The target is a DUF2383 domain-containing protein from Verrucomicrobiaceae: MNATHECIDVCNSLLRGELSAIETYEQALEKFENDAERSALRAIQNDHQNSAARLREHLVDMEAEPATESGAWGTFAKAVEGTAKMLGESPALAALKQGEEHGIDEYEEALRNEGVMDEIKTVIRQQLLPPLSEHVAALDRLRAR

The starting design is a minibinder of 64 residues: MMSEEEREKKKEEVLKGIKKIEKMRKGFEKMAEINPDPLRREYEQYARLAKKLIKLLKEFYREL

This is the structural model for those sequences.
């Protein structure tokens, strides 16, 4: 199997996840009016924007076409967040947290994938994965309020 | 305090959202069944998270 093809597929899958997160946080922000809560959610969204940009750069370096839309996953994630928001702020934050934990699982799976280039694994370990743990903690703190 | 009318309308809208999400989960499972890797794996991941999120939403719904 061509390692470049597998690496491209994984990077685009991860990029679609990041694009979905960006969209989901934008939708979630519609529910929250408190300035501190909005600032925390926007900071998380910005991390996802940076992660998406990093994945896009690597896809371009591999001469691949980066995903431009979150696809069916993004549609699903927005439906979940929209429904969770109707239940309240705590359910909305809980749904976002589940998404972050799923993202952690996806990045960890990529680290175990022999088709993913070592250069990409280094980026995942150093730049893409650590923010997600911080996001989970931040969302837990917002929910505990 | 939420009125009874507001609570019933909220229940109806949330239930509609959950049913839509369940249809999407079933679609992810179907896509995983009919596609080879890498799409199979991607849709399996989507289905797994979908199951967790539906469970989460139902738990909150029961508290209404």

The site is a helical surface with a largely nonpolar stretch running from the target's Trp73 and Phe76 past Val80 to Met86, Leu87, Pro91, Ala94 and Ala95. Charged target residues, including Arg16 and Glu109, border it. The binder lays two helices across this surface. All structures and binding outcomes here come from prediction, and none has been measured. Each mutant is made from the current lead, the best design so far, which at first is the starting design.

Met24→Phe, in the binder's first helix, registers as making little difference to predicted affinity. Methionine lies against the target's Phe76 and Ala79, whereas the ring lies against Phe76 and Thr75. This looks like an even exchange of nonpolar contacts, and the substitution is not kept.

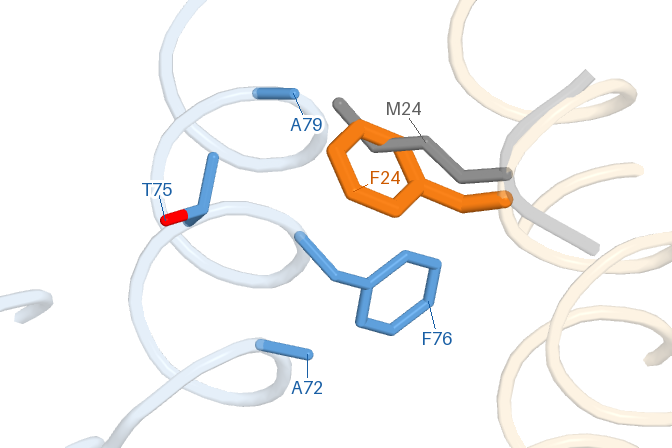
Met24→Phe, with the old side chain in gray, the new one in orange, and target residues Ala72, Thr75, Phe76 and Ala79 in blue. In every panel, a dashed line is a polar contact in that particular model; the text follows the consensus of the predictions, so the two can differ.

With Glu42→Leu introduced in the second helix, predicted affinity falls sharply. Glutamate forms a salt bridge with the target's Arg16, which uncharged leucine cannot do. The mutant cannot be placed on the target with confidence, so its contacts are unknown, but the charge pair plausibly helps to position the binder. Glu42 stays.

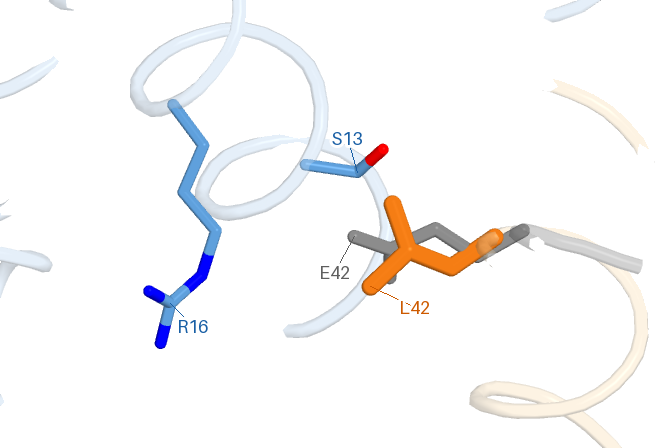
Glu42→Leu, shown with target residues Ser13 and Arg16.

The Leu56→Phe mutant is predicted to be a far worse binder than the current lead. Leucine, on the second helix, rests on the target's Ala94 and Ala95. Phenylalanine keeps both and adds Pro91, but the binder's Phe60, a turn away, loses its own contact with Ala94. The ring may be too bulky for such a close approach to the target helix, and it is dropped.

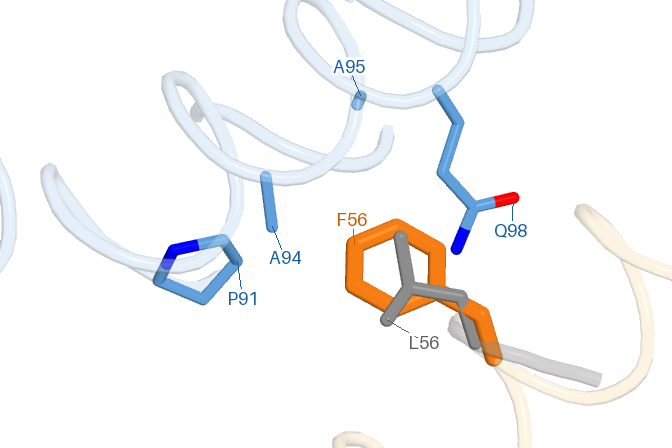
Leu56→Phe beside the target's Pro91, Ala94, Ala95 and Gln98.

Against the current lead, Tyr46→Leu with Phe60→Tyr likely ties on predicted binding. Both lie in the second helix. Leu46 still meets the target's Trp73, while Tyr60 keeps the target's Leu87 and Pro91, gives up Ala94 and makes a hydrogen bond to Ser90. The main packing survives at both positions, which may explain the tie. Neither substitution is adopted.

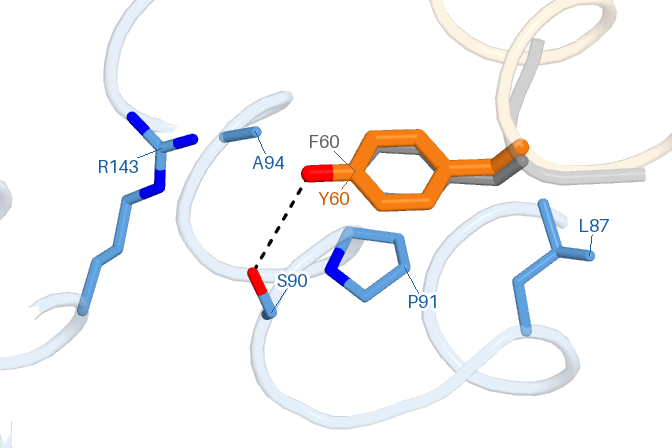
Phe60→Tyr with target residues Leu87, Ser90, Pro91, Ala94 and Arg143.

Ile18→His registers as a large predicted loss of affinity. This first-helix isoleucine only grazes the target's Thr83, and histidine finds no lasting partner, so direct contacts explain little. Elsewhere, the binder's Phe60 parts from the target's Leu87. A polar ring may disturb the packing between the binder's own helices. Ile18 is retained.

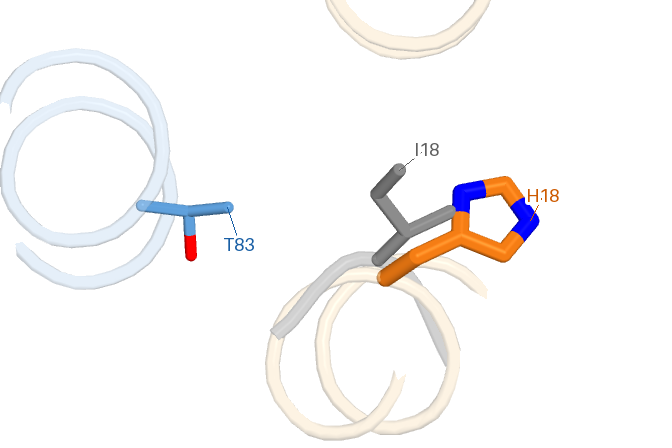
Ile18→His near the target's Thr83.

With Ile21→Ala and Tyr46→Leu introduced together, computed affinity drops steeply. In the current lead, Ile21 reaches from the first helix to the target's Phe76, Ala79 and Val80, and Tyr46 meets its Trp73. The mutant yields no reliable bound arrangement and is discarded. Since Leu46 is tolerated alongside Tyr60, suspicion falls on the loss of hydrophobic bulk at position 21, although that change is not tested alone.

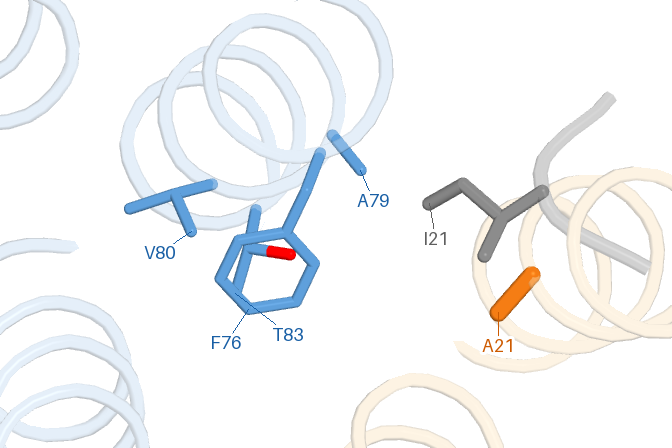
Ile21→Ala with target residues Phe76, Ala79, Val80 and Thr83.

The Ala50→Trp mutant is modelled as a worse binder than the current lead. Alanine's methyl group points from the second helix toward the target's Phe76. The much larger indole touches Thr75 as well, but the binder's Ile21 loses the target's Phe76 and Ala79, and its Val14 loses Met86. Tryptophan seems to wedge part of the first helix away from the site, and Ala50 stays.

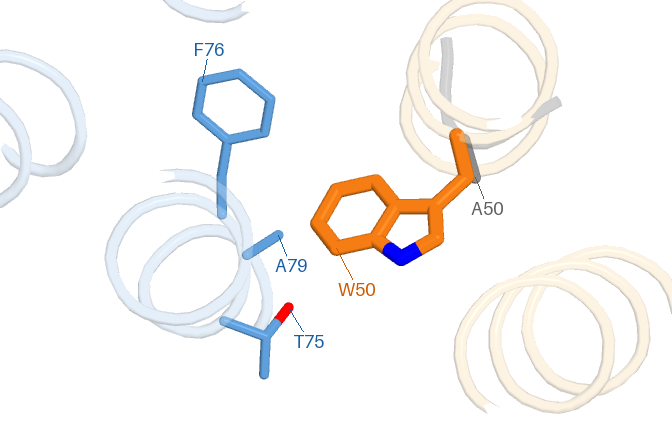
Ala50→Trp beside the target's Thr75, Phe76 and Ala79.

Against the current lead, Lys10→His with Met24→Phe likely wins on predicted binding. Lys10, early in the first helix, scarcely reaches the target's Met86, whereas histidine rests against that residue and hydrogen-bonds to its backbone. Phe24 again exchanges the target's Ala79 for Thr75. Because Phe24 alone makes little difference, the gain appears to depend on His10, by itself or in partnership with Phe24. Both substitutions are carried forward.

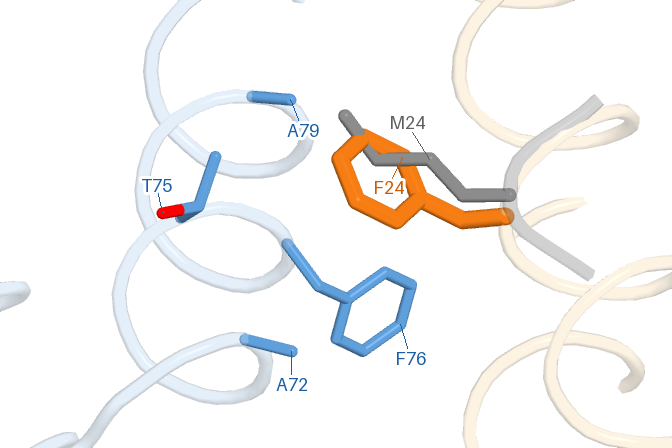
Met24→Phe in the double mutant, with target residues Ala72, Thr75, Phe76 and Ala79.

Leu53→Val registers as roughly neutral for predicted affinity. From the second helix, leucine spans the target's Phe76, Val80, Ala95 and Gln98, while the shorter valine reaches only Val80 and Gln98. The binder's Gln45 also loses its hydrogen bond to the target's Glu109. The contacts do not explain why these losses cost so little. The current lead keeps Leu53.

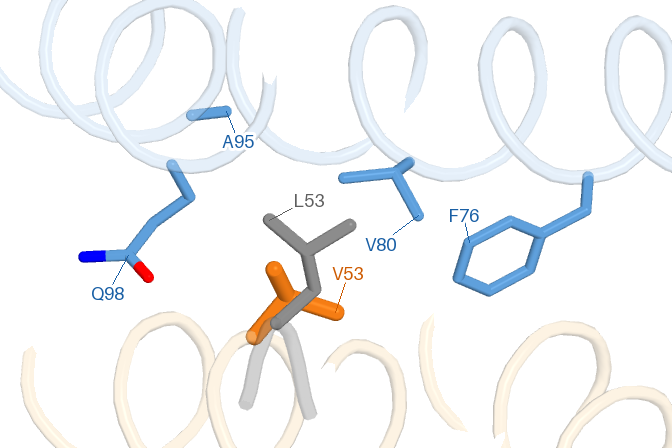
Leu53→Val with target residues Phe76, Val80, Ala95 and Gln98.

With Leu57→Phe introduced, predicted affinity rises. This second-helix leucine already touches the target's Thr83, Ala84 and Leu87, and phenylalanine holds these while extending to Val80 and Ala95. The ring appears to fill a nonpolar hollow between target helices, outweighing the contacts that the binder's Phe60 and Leu64 lose with the target's Ala94 and Leu87, respectively. This mutant becomes the current lead.

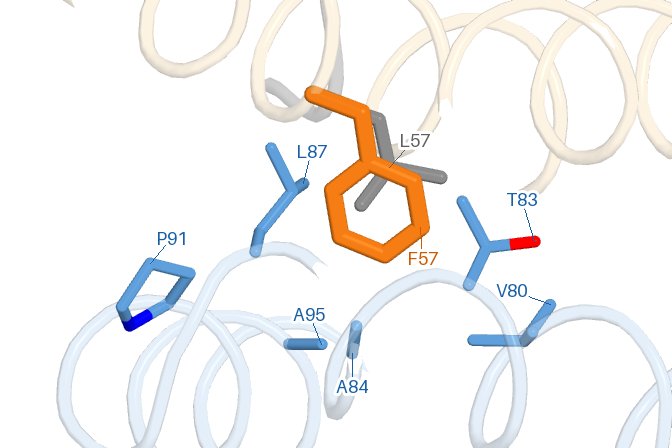
Leu57→Phe among the target's Val80, Thr83, Ala84, Leu87, Pro91 and Ala95.

The Phe24→Val mutant is expected to bind less well than the current lead. Phe24 now covers the target's Thr75, Phe76 and Ala79, of which valine retains only Phe76. Given the earlier tie between methionine and phenylalanine, the position probably needs reach more than aromaticity. Phe24 remains.

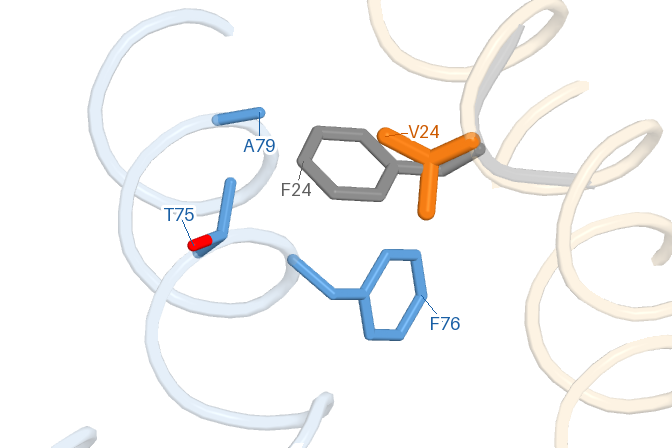
Phe24→Val beside target residues Thr75, Phe76 and Ala79.

Against the current lead, Leu49→Tyr with Phe60→Trp likely loses on predicted binding. On the second helix, Tyr49 keeps leucine's contacts with the target's Phe76, Gln98 and His102, and adds Trp73 and a hydrogen bond to the backbone of Gly99. Trp60 adds the target's Ala94 to Leu87 and Pro91. However, the binder's Ile21 and Phe24 both lose the target's Ala79, and its Leu56 loses Ala94. The larger rings may gain contacts at their neighbours' expense, and the pair is set aside.

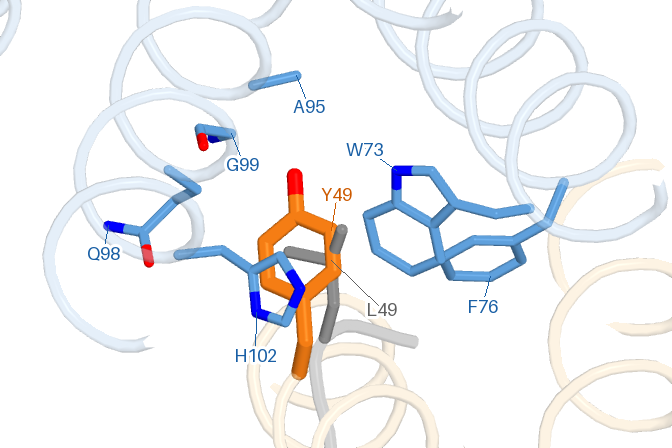
Leu49→Tyr in the double mutant, with target residues Trp73, Phe76, Ala95, Gln98, Gly99 and His102.

Leu49→Tyr alone registers as little change in predicted affinity. Tyrosine again holds the target's Phe76, Gln98 and His102 and touches Gly99, this time without the hydrogen bond. There seems to be room for the ring, which implicates Trp60, or the combination, in the preceding loss. Leu49 stays in place.

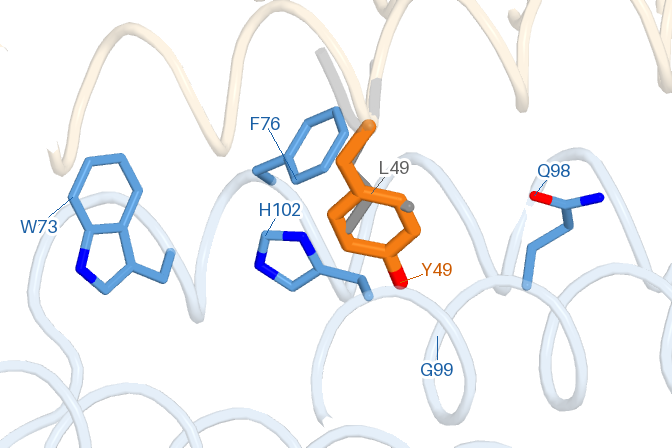
Leu49→Tyr alone, with target residues Trp73, Phe76, Gln98, Gly99 and His102.

With Arg48→Lys and Ala50→Glu introduced in the second helix, modelled affinity falls a long way. Arginine's marginal contact with the target's Glu109 disappears with lysine. Glu50 only brushes the target's Thr75 and Phe76, while the binder's Phe24 and Ile21 come away from Phe76 and Val80, respectively. A carboxylate is costly to strip of water beside a nonpolar patch, a plausible cause, but the two substitutions cannot be separated here. Neither is kept.

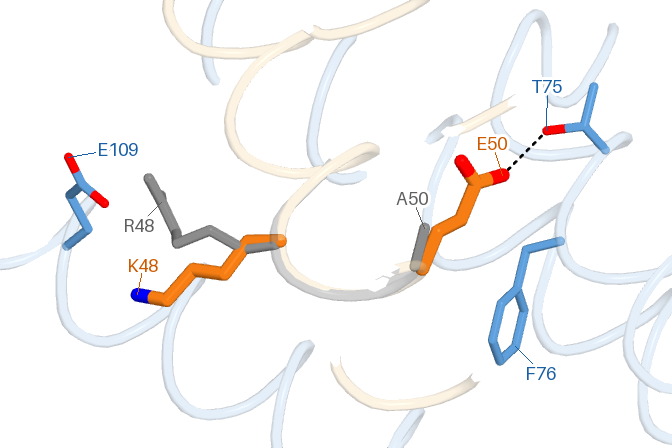
Ala50→Glu and Arg48→Lys with the target's Thr75, Phe76 and Glu109.

The Glu13→Ile mutant is predicted to be about as good a binder as the current lead. Glutamate, on the first helix, hardly meets the target's Met86, whereas isoleucine settles against Met86 and Leu87. In return, the binder's His10 shifts to Leu87 and forfeits its backbone hydrogen bond, and its Val14 loses Met86. These neighbours seem to compete for one small patch, and the substitution is not adopted.

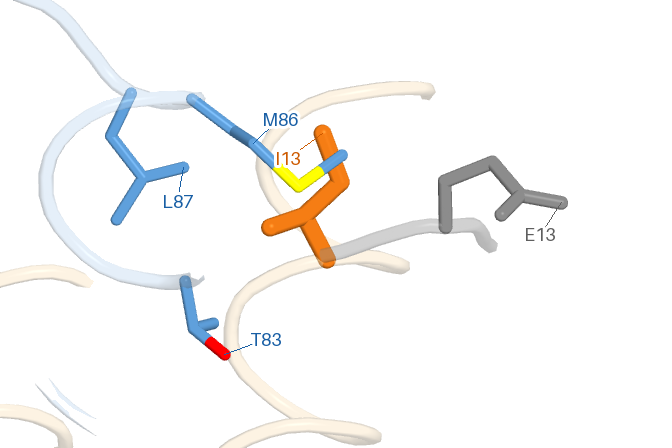
Glu13→Ile near target residues Thr83, Met86 and Leu87.

Against the current lead, Gly17→Leu with Lys52→Asn likely loses on computed binding. On the first helix, leucine lies against the target's Thr83 and Ala84 where glycine only skims Thr83, but the binder's His10 and Val14 let go of the target's Met86. On the second, neutral asparagine cannot replace lysine's salt bridge to the target's Asp105 and makes only a faint contact with Gln98. Either change could account for the loss, and both are dropped.

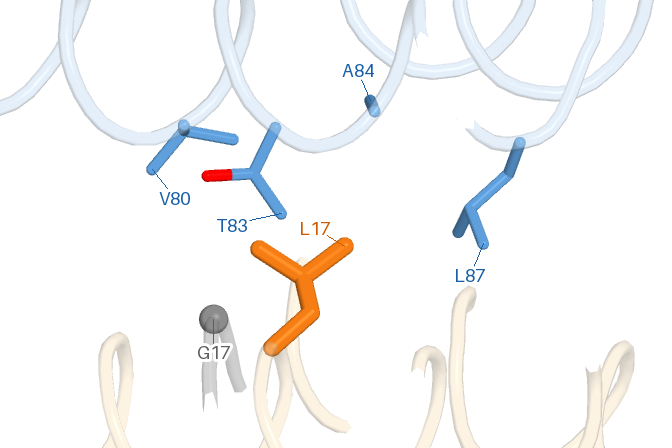
Gly17→Leu with the target's Val80, Thr83, Ala84 and Leu87.

Phe60→Met registers as a predicted loss of affinity. Both side chains touch the target's Leu87 and Pro91, so the contacts alone give no explanation. A rigid, flat ring may cover this patch better than a flexible chain does. A preference for a single ring would also fit the tie of the Tyr60 mutant and the loss of the Trp60 mutant, although each carries a second substitution. Phe60 stays.

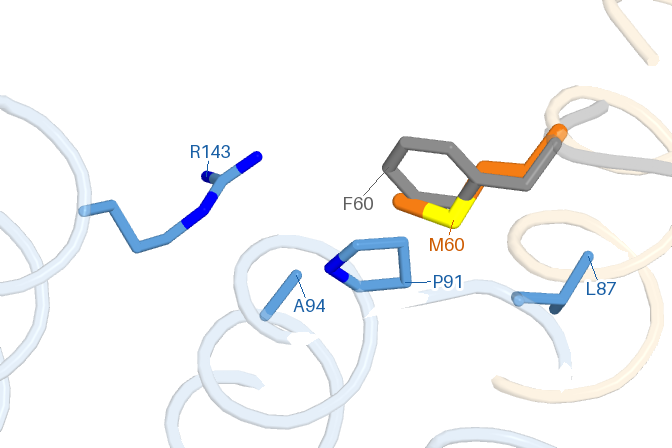
Phe60→Met beside target residues Leu87, Pro91, Ala94 and Arg143.

The best design overall carries Lys10→His, Met24→Phe and Leu57→Phe. Its interface is modelled with confidence, and it is predicted to bind better than the starting design. Its sequence is: MMSEEEREKHKEEVLKGIKKIEKFRKGFEKMAEINPDPLRREYEQYARLAKKLIKLFKEFYREL

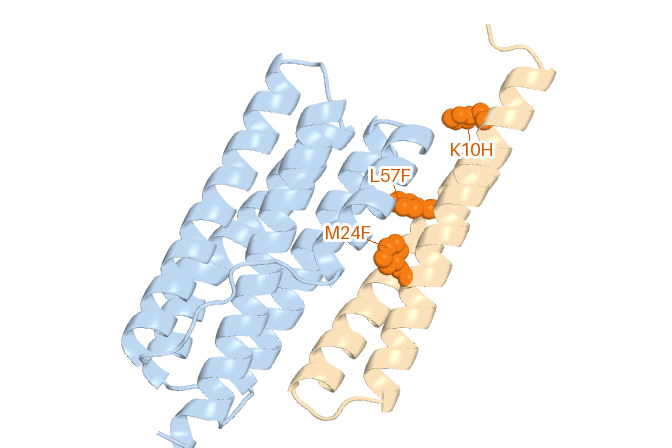
The whole final complex, with the target in pale blue, the binder in pale orange and the side chains that differ from the start as orange spheres.

For this target, the predictions favor a closely fitted hydrophobic face with polar contacts at its edges. On the binder's first helix, that means a long nonpolar side chain at position 24 over the target's Phe76, probably a substantial aliphatic one at 21, and His10, tested together with Phe24, at the backbone of the target's Met86. On the second helix, they favor phenylalanine at 57 between the target's Val80, Leu87 and Ala95, a single aromatic ring at 60, leucine at 56 and a small residue at 50. They also favor keeping the binder's Glu42 paired with the target's Arg16 and, less certainly, its Lys52 with the target's Asp105.

Binder positions 13, 46, 49 and 53 appear to tolerate the alternatives tried, without predicted benefit. The predictions disfavor extra bulk at 50 or 56, a shortened side chain at 24, histidine in place of Ile18, and probably a charge at 50 or tryptophan at 60. They favor a larger side chain only where the target seems to have room for it, since a new contact can easily cost a neighbouring residue its own.